# An antibody Fv against a DUF86 domain-containing protein

The starting design is an antibody Fv, a pair of heavy and light variable domains, seated on a mostly helical surface of a DUF86 domain-containing protein from Actinomycetes. All structures and binding outcomes here are computed predictions, not measurements.

Target sequence: MRTDAELAREALAHLDILRAHLDRGDYSDVLISDAVNMRLAAAIEVIERTSDDFRERAFGDRWKDIWSTRNRIAHGYAAVDGTILRATIENDLPAFESALRILLT

Starting design: VH: QVQLVQSGAEVKKPGSSVKVSCKASGYTFPDSVMHWVRQAPGQGLEWIGVIPPHTGYAAYNQKFKGRATITADKSTSTAYMELSSLRSEDTAVYYCARGSKGLGVNYLGMDVWGQGTLVTVSS VL: QIQLTQSPSSLSASVGDRVTITCSASSSITNNYWYQQKPGKAPKAWIYKASNLASGVPSRFSGSGSGTDYTLTISSLQPEDFATYYCQQGYELPVTFGGGTKVEIK

The predicted pose of the binder on its target:
Amino acid sequence: MRTDAELAREALAHLDILRAHLDRGDYSDVLISDAVNMRLAAAIEVIERTSDDFRERAFGDRWKDIWSTRNRIAHGYAAVDGTILRATIENDLPAFESALRILLT
Amino acid sequence: QVQLVQSGAEVKKPGSSVKVSCKASGYTFPDSVMHWVRQAPGQGLEWIGVIPPHTGYAAYNQKFKGRATITADKSTSTAYMELSSLRSEDTAVYYCARGSKGLGVNYLGMDVWGQGTLVTVSS
Amino acid sequence: QIQLTQSPSSLSASVGDRVTITCSASSSITNNYWYQQKPGKAPKAWIYKASNLASGVPSRFSGSGSGTDYTLTISSLQPEDFATYYCQQGYELPVTFGGGTKVEIK
């Protein structure tokens, strides 16, 4: 059984790959955005497996919105919400990453 | 216009505490982490810690654990760093700095810095 | 924790010279940041993600590198480039900085 810390590190590894994709091309390229969005969804899915206490400490009342982002990607809303997902990655991903890295210290 | 405005210079005696404030404006304060970094005279940059204001759970450089306390007040958009049991070696300029955001950027970068607060510890 | 070694610690060069500053990490990192600091002033964000210039940074500046080795280059040194430059790893906590490189104009 993986610990909260092991799961958080797995999620961060997905985010590292997400950033590598953005280093290779622009988000307006559908190949880049598909890869980025799938890595974002994968990271959120890994965090869903952590304890409720871990998620409360990391995200507080924001976890519900984070999980909603994953559901939008999984349910194919990305074609309608590409602009929204770009803004999420620009503005909200740093907070998601910081919360995980801070709790791992 | 994003700004971080810090409290004024302080002169402290050894063994006392100092609390430096950093008031943020021009952005949504809880959405970015706040770093604290210090610089002793003629020396390089030293990271003290970081806080995400939305949760209040700070992380610290091990060197300062037990002496540094970083807090944030969302209602006033102000971050604080308190350092206790001051020694002459704590004489430094203390900076707050906002964590970076943008495509492919992570929060460990520091895109906006406060003006710095000189803390002088002398007997 | 990841140690960053900057080289050189200081340098003196003439206006128009090409200047290169290196930053070497003790283990592989995925993000690298550079800051410029002038005497008596706060650091300024200068380069992010190894190679991207912060807003307002002149195009004579460039950054490169990956893994453990990163560079900041000034293609034609100008008098206003007198400053100390710090690298930072953006990979893990605790945040660590290089020791700085002081650039002086002859």
């Amino acid at each position: 059984m993986r610990t909260d810390a092991e799961l958080a590190r797995e999620a961060l590894a997905h985010l590292d790959i997400l950033r590598a994709h953005l280093d290779r091309g622009d988000y307006s390229d559908v190949l880049i955005s598909d890869a980025v969005n799938m890595r974002l969804a994968a990271a959120i899915e890994v965090i869903e497996r952590t304890s409720d206490d871990f998620r409360e400490r990391a995200f507080g009342d924001r976890w519900k919105d984070i999980w909603s982002t994953r559901n939008r990607i999984a349910h194919g809303y990305a074609a309608v919400d590409g602009t929204i997902l770009r803004a999420t990655i620009e503005n909200d991903l740093p907070a998601f990453e910081s919360a995980l890295r801070i709790l791992l210290t | 216009q994003v700004q971080l405005v810090q409290s004024g210079a302080e002169v402290k005696k050894p063994g006392s505490s100092v609390k430096v404030s950093c008031k943020a404006s021009g952005y949504t304060f809880p959405d970015s982490v706040m770093h604290w970094v210090r610089q002793a005279p003629g020396q390089g940059l030293e990271w003290i810690g970081v806080i995400p204001p939305h949760t209040g759970y700070a992380a610290y450089n091990q060197k300062f654990k037990g002496r540094a306390t970083i807090t944030a007040d969302k209602s006033t958009s102000t971050a604080y760093m308190e350092l206790s049991s001051l020694r002459s070696e704590d004489t430094a300029v203390y900076y707050c700095a906002r964590g970076s955001k943008g495509l492919g950027v992570n929060y460990l970068g520091m895109d906006v810095w406060g003006q710095g607060t000189l803390v002088t510890v002398s007997s | 924790q990841i140690q960053l070694t900057q080289s050189p610690s200081s340098l003196s060069a003439s206006v128009g010279d090409r200047v290169t500053i290196t930053c070497s990490a003790s283990s592989s990192i995925t993000n690298n940041y550079w800051y410029q600091q002038k005497p008596g002033k706060a650091p300024k964000a200068w380069i992010y993600k190894a190679s991207n210039l912060a807003s307002g940074v002149p195009s004579r500046f460039s950054g490169s590198g990956s893994g453990t080795d990163y560079t900041l280059t000034i293609s034609s040194l100008q008098p206003e480039d007198f400053a100390t430059y710090y690298c930072q790893q953006g990979y893990e906590l605790p945040v660590t900085f290089g020791g700085g490189t002081k650039v002086e104009i002859k």

Numbering is sequential along each chain. The heavy chain's second binding loop, CDR-H2, lies over target Ile102 and the stretch from target Arg57 to Arg62. Heavy Asp31 in CDR-H1 forms a salt bridge with target Arg62, while CDR-H3 reaches along target Ile89 to Arg101. The light chain meets target Asp23 and Thr105.

Each variant is made from the running best, initially this design, and compared with it. Edits are dropped unless the variant becomes the running best.

## CDR-H3 and the rim of the site

The first variant changes heavy leucine 103 to alanine and light tyrosine 91 to glutamine. Predicted binding with this pair worsens. Heavy Leu103 in CDR-H3 rests against target Leu22, Ile89 and Glu90, and light Tyr91 in CDR-L3 grazes target Arg101. The variant cannot be placed reliably on the target. Lost nonpolar surface is a plausible cause, but neither edit can be blamed alone.

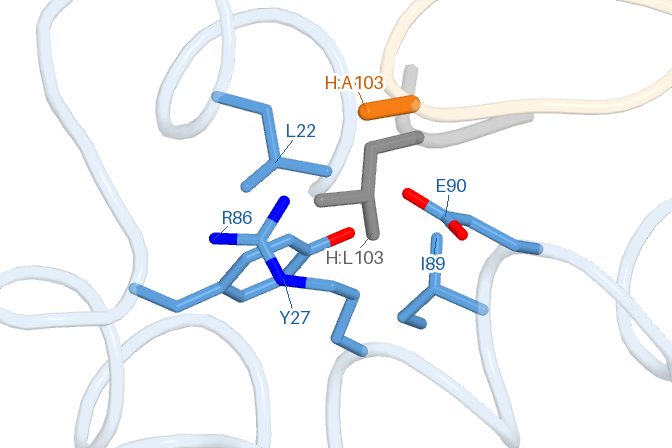
Heavy leucine 103 to alanine near target Leu22, Ile89 and Glu90, with the old side chain gray, the new one orange and the target residues blue. Throughout, dashed lines are the polar contacts of just the one model drawn; the discussion ignores those that don't recur across predictions.

Changing heavy tyrosine 57 to serine, in CDR-H2, lowers the expected affinity. The tyrosine lies against target Arg57 and Leu103, whereas the serine variant has an uncertain binding position. A small polar side chain may offer too little packing to steady this edge of the starting interface.

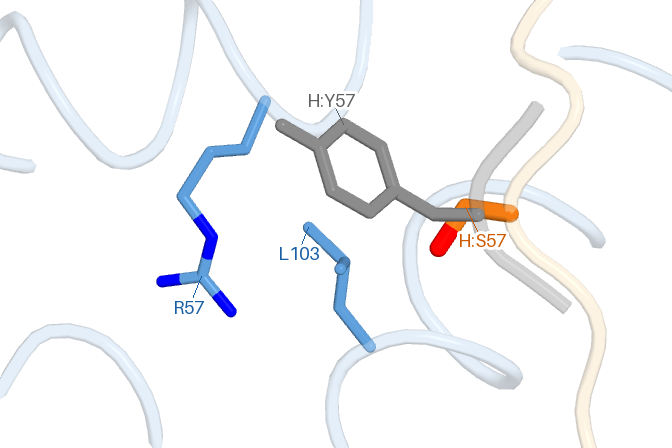
Heavy tyrosine 57 to serine, beside target Arg57 and Leu103.

Should heavy lysine 101 change to tyrosine and heavy asparagine 106 to histidine, recognition of the target is predicted to deteriorate. Both sit in CDR-H3, the lysine against target Asn91 and Pro94, the asparagine just within reach of target Arg19 and Glu97. Two new rings may be hard to accommodate, although the modelled complex is too uncertain to show this.

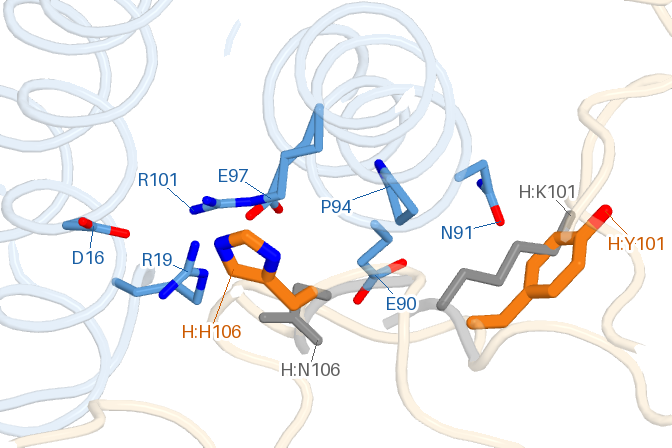
Heavy lysine 101 to tyrosine and heavy asparagine 106 to histidine, overlaid on the earlier pose near target Arg19, Asn91, Pro94 and Glu97.

For heavy asparagine 106 to aspartate alone, the prediction is weaker binding than the running best. Again there is no dependable placement. Aspartate keeps the size of asparagine but adds a negative charge and gives up a hydrogen bond donor, which may suit nearby target Glu97 poorly.

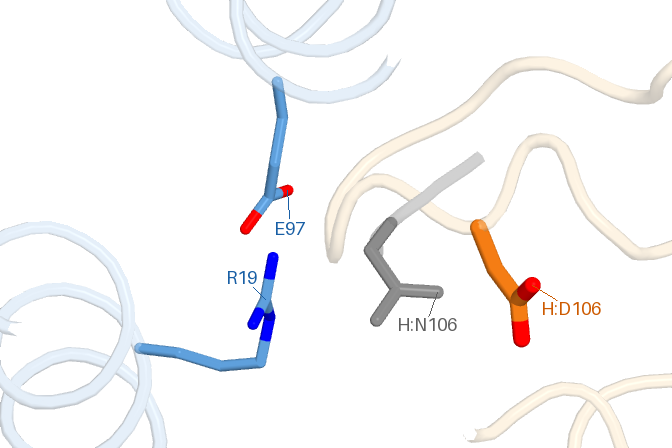
Heavy asparagine 106 to aspartate, with target Arg19 and Glu97.

With heavy proline 30 changed to threonine and heavy leucine 103 to proline, computed binding goes up sharply, and this variant becomes the running best. In CDR-H1, a glancing contact with target Arg62 becomes a hydrogen bond from the backbone of heavy Thr30. Heavy Pro103 stays against target Glu90 but leaves target Leu22 and Ile89, so those contacts appear dispensable here.

The surrounding interface shifts too. Heavy His54 gains a hydrogen bond to target Asp61, heavy Tyr107 trades target Arg101 for Ala95, and heavy Leu108 settles against that arginine. Heavy Lys101 leaves target Pro94, and heavy Gly102 loses its backbone bond to target Glu90. Because proline restricts the backbone, removing one and adding another may reshape both loops. Their separate contributions are unknown.

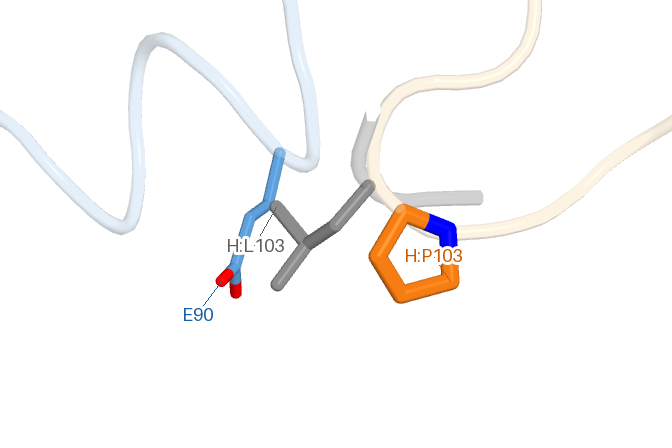
Heavy leucine 103 to proline beside target Glu90, with the old binder superimposed on the new pose.

## Around target Ile102 and Glu97

Heavy proline 52 to isoleucine is predicted to be a large improvement, and it joins the running best. In CDR-H2, the proline touches target Ile102, while the isoleucine covers target Ala99 as well. Heavy Val33 and Tyr57 also close on target Ile102, and the tyrosine picks up target Leu103. A fuller hydrophobic cluster seems to outweigh a lost hydrogen bond from heavy His54 to the backbone of target Phe59.

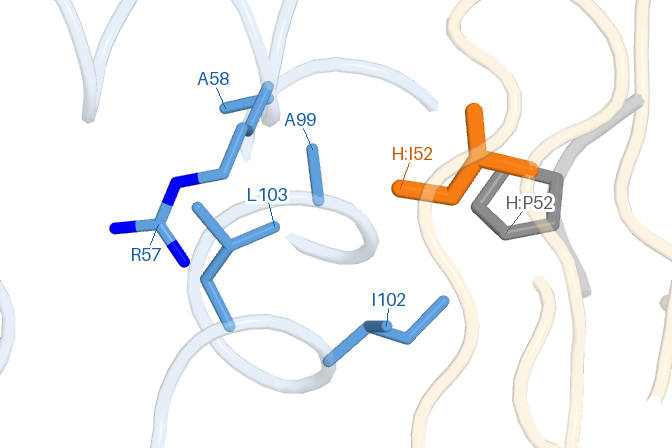
Heavy proline 52 to isoleucine, among target Ala58, Ala99, Ile102 and Leu103.

Changing heavy glycine 102 to isoleucine improves modelled binding, and the edit is carried forward. The glycine only brushes target Glu90, and the isoleucine makes no lasting target contact, but heavy Asn106 gains a hydrogen bond to target Glu97. The benefit is probably indirect, since replacing flexible glycine with a branched residue narrows the shapes CDR-H3 can take.

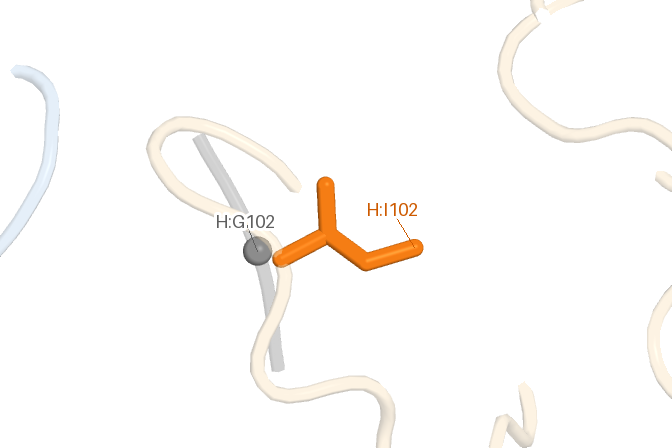
Heavy glycine 102 to isoleucine, with no target residue close enough to draw.

For light asparagine 31 to serine, expected affinity is essentially unaltered. This CDR-L1 asparagine scarcely reaches target Glu97, and the shorter serine has no regular partner on the target. There appears to be little to lose.

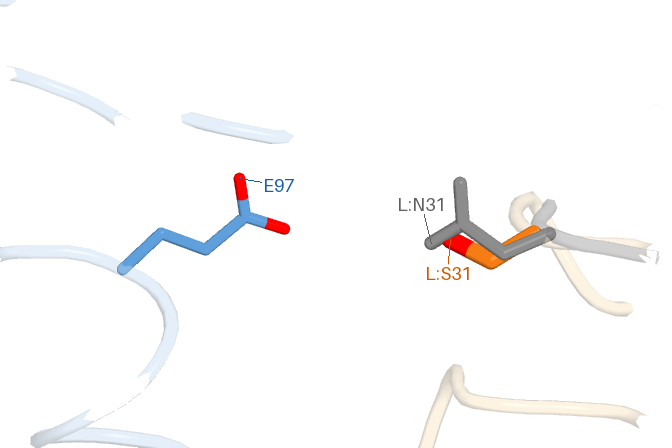
Light asparagine 31 to serine, near target Glu97.

Should heavy tyrosine 57 change to glutamate, predicted recognition continues much as before. Glutamate gives up target Ile102, stays against target Arg57 and Leu103, and forms a salt bridge with that arginine. A close approach between two positive residues, light Lys49 and target Arg19, also disappears. Better electrostatics may offset the reduced packing.

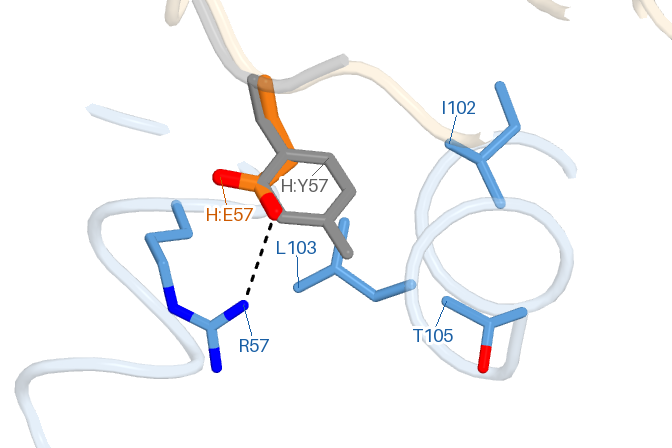
Heavy tyrosine 57 to glutamate, with target Arg57, Ile102 and Leu103.

## Along the helix from target Pro94 to Leu103

For heavy valine 33 to methionine together with heavy leucine 108 to tyrosine, the prediction is far weaker binding than the running best. Both original residues touch target Ile102. The methionine, in CDR-H1, also spreads over target Ala95, Ser98 and Ala99, while the tyrosine, in CDR-H3, retains only target Arg101.

Although heavy Tyr107 gains contact with target Glu97, heavy Asn106 loses its hydrogen bond there, and the heavy Gly104 backbone loses its bonds to target Arg19 and Glu90. Extra bulk at either position may push CDR-H3 out of place. Broader contact at one residue need not mean a better fit overall.

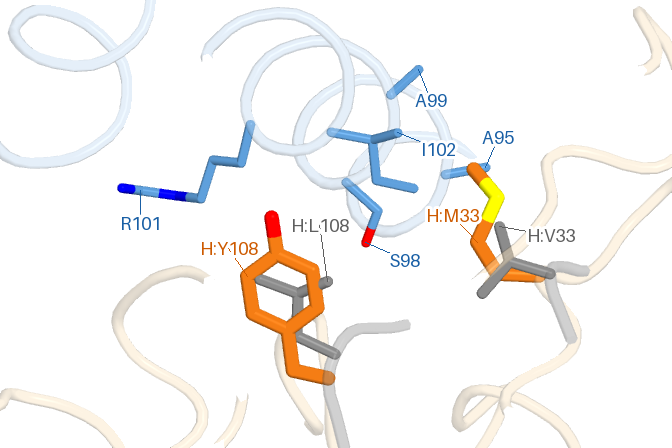
Heavy valine 33 to methionine and heavy leucine 108 to tyrosine, facing target Ala95, Ser98, Ala99, Arg101 and Ile102.

With heavy tyrosine 107 changed to leucine and light asparagine 31 to leucine, computed binding stays about level. Heavy Leu107 reproduces the tyrosine's packing against target Pro94, Ala95 and Ser98, along with its backbone hydrogen bond to that serine, so the aromatic ring seems unnecessary. Light Leu31 loses the faint contact with target Glu97. Elsewhere, heavy Leu108 exchanges target Ile102 for Ser98, and light Lys49 moves away from target Arg19.

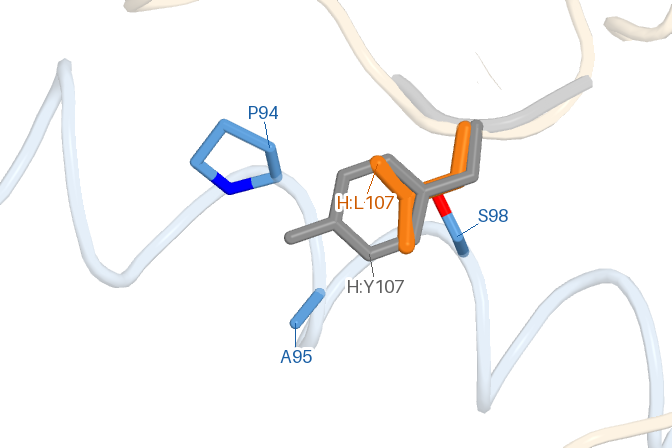
Heavy tyrosine 107 to leucine, against target Pro94, Ala95 and Ser98.

Heavy isoleucine 52 to valine, paired with light leucine 93 to isoleucine, is predicted to make little difference. The valine lets go of target Ala99 and light Ile93 of target Thr105, while heavy Leu108 gains target Ser98. Both edited residues still meet target Ile102, suggesting that this central contact matters more than those beside it.

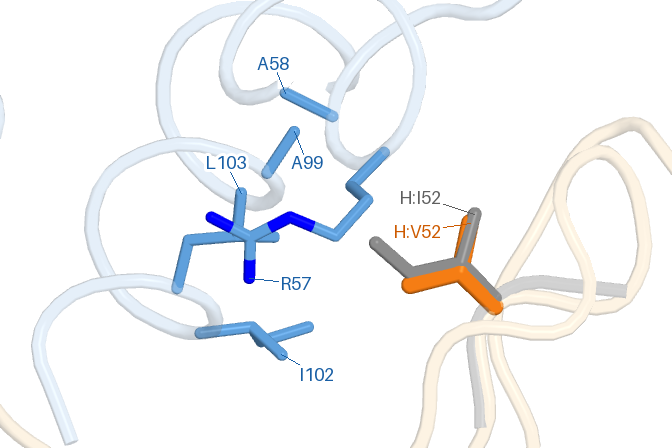
Heavy isoleucine 52 to valine, near target Ala58, Ala99 and Ile102.

Changing heavy tyrosine 107 to proline worsens modelled binding. The packing along target Pro94, Ala95 and Ser98 disappears, as does the backbone bond to the serine. Heavy Gly104 and Asn106 also lose their hydrogen bonds to the target, although heavy Leu108 gains target Ser98. Unlike tyrosine or leucine, proline has no backbone NH and locks the chain into a ring, which probably distorts this stretch of CDR-H3.

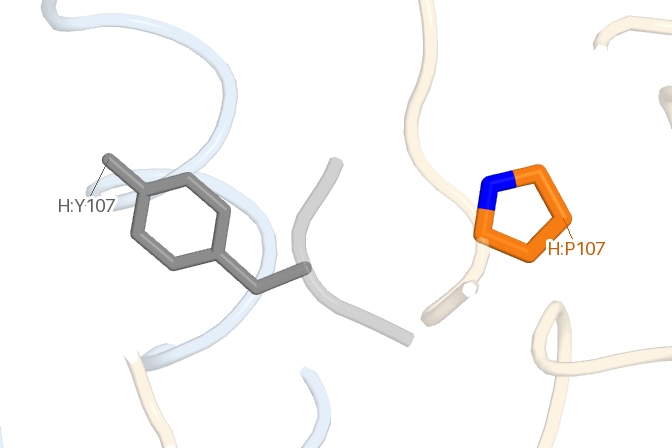
Heavy tyrosine 107 to proline, with the old binder superimposed on the new pose and no target residue near enough to draw.

For heavy valine 105 to tyrosine, expected affinity is about the same. Either residue merely skims target Pro94, so this CDR-H3 position appears to have room for a ring but little for it to engage.

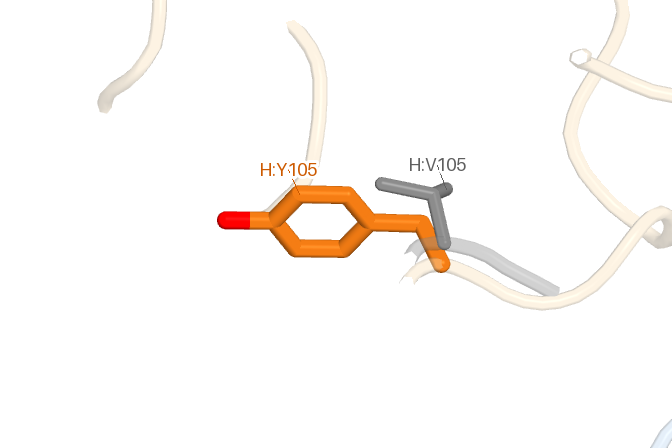
Heavy valine 105 to tyrosine, with no target residue within drawing distance.

## The loops flanking target Arg101 and Ile102

Should light tyrosine 91 and light leucine 93 both change to valine, recognition is predicted to remain much the same. Light Val91 loses the tyrosine's hydrogen bond to target Asp16 and its packing against target Asp16 and Arg101, but preserves the backbone bond to the arginine. Light Val93 keeps target Ile102 and releases target Thr105, while heavy Leu108 slips off target Ile102. The larger CDR-L3 side chains seem to add little in this setting.

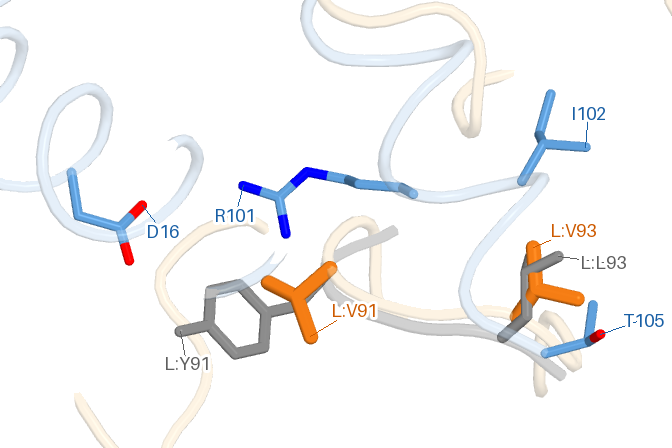
Light tyrosine 91 to valine and light leucine 93 to valine, with target Asp16, Arg101, Ile102 and Thr105.

For heavy threonine 30 to tryptophan with heavy tyrosine 57 to phenylalanine, predicted binding roughly matches the running best. Tryptophan loses the threonine's side-chain hydrogen bond to target Arg62 but keeps the backbone one. Phenylalanine covers target Arg57, Ile102 and Leu103 as tyrosine does. Neither hydroxyl appears essential.

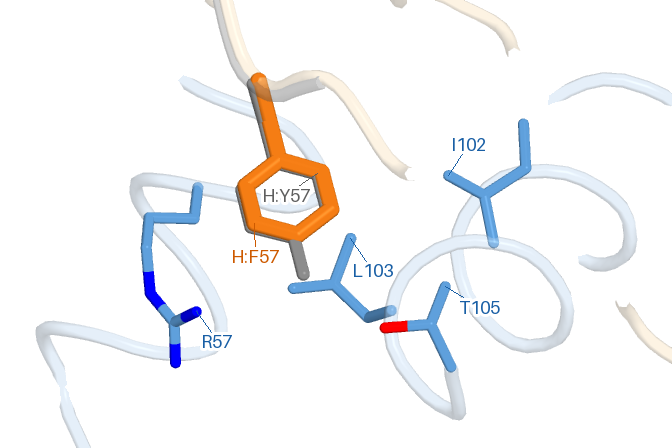
Heavy tyrosine 57 to phenylalanine, beside target Arg57, Ile102 and Leu103.

With heavy tyrosine 57 changed to valine, computed binding stays about where it is. Valine keeps target Arg57 but reaches neither target Ile102 nor Leu103. The contrast with serine could reflect valine's greater nonpolar surface. However, serine is tested only in the starting design, which may depend more on this position.

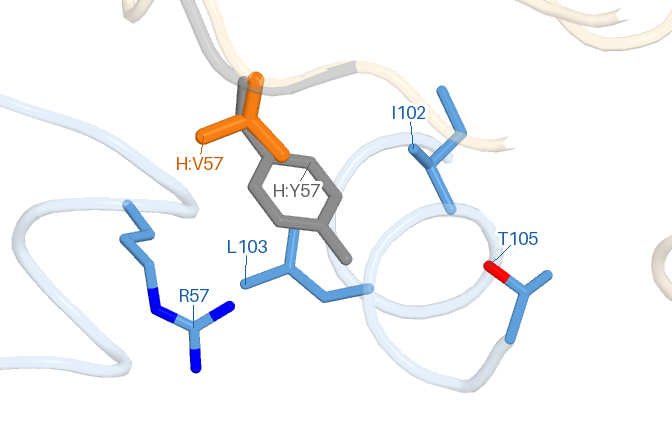
Heavy tyrosine 57 to valine, with target Arg57, Ile102 and Leu103.

Heavy leucine 108 to proline is predicted to be a large setback. The leucine lies across target Arg101 and Ile102, and proline holds neither. Heavy Gly104 loses its backbone bond to target Glu90, and heavy Tyr107 leaves target Ala95. Light Lys49 separates from target Arg19, but any relief of repulsion is apparently outweighed by lost packing and a disturbed loop.

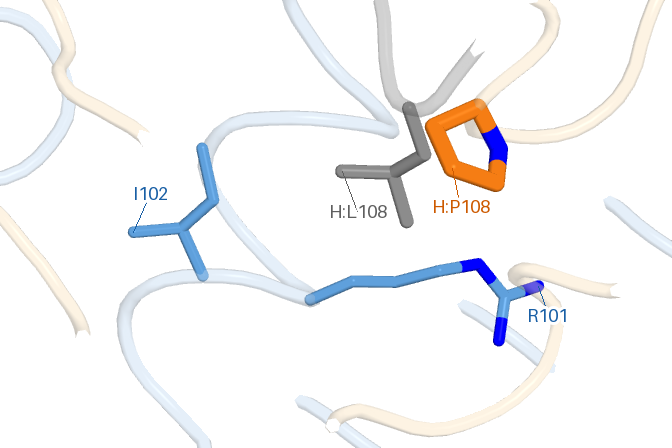
Heavy leucine 108 to proline, near target Arg101 and Ile102.

## The whole interface

The best design overall carries four heavy chain edits: proline 30 to threonine, proline 52 to isoleucine, glycine 102 to isoleucine and leucine 103 to proline. Its predicted binding is far better than that of the start, and its interface is modelled with confidence.

Final design: VH: QVQLVQSGAEVKKPGSSVKVSCKASGYTFTDSVMHWVRQAPGQGLEWIGVIIPHTGYAAYNQKFKGRATITADKSTSTAYMELSSLRSEDTAVYYCARGSKIPGVNYLGMDVWGQGTLVTVSS VL: QIQLTQSPSSLSASVGDRVTITCSASSSITNNYWYQQKPGKAPKAWIYKASNLASGVPSRFSGSGSGTDYTLTISSLQPEDFATYYCQQGYELPVTFGGGTKVEIK

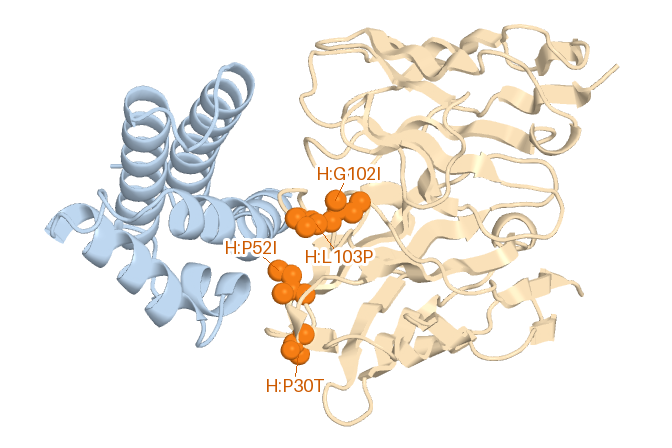
The whole final complex, with the target pale blue, the binder pale orange and the side chains that differ from the start as orange spheres.

The predictions favor a close hydrophobic fit around target Ile102, supplied by heavy Val33, Val50, Ile52 and Leu108. Heavy position 52 suits a branched aliphatic residue, with valine apparently serving about as well as isoleucine.

In CDR-H3, they favor isoleucine over glycine at heavy 102, a backbone that lets heavy Gly104 bond to target Arg19 and Glu90, and neutral asparagine at heavy 106 facing target Glu97. Tyrosine or leucine at heavy 107 covers the target helix. Heavy Pro103 and Thr30 are favored as a pair, with the threonine joining acidic heavy Asp31 at target Arg62.

Once this core is in place, heavy 57 and 105 and light 31, 91 and 93 tolerate other side chains without a predicted gain. The changes to avoid are proline at heavy 52, 107 or 108, aspartate at heavy 106, and added bulk at heavy 33 and 108 together.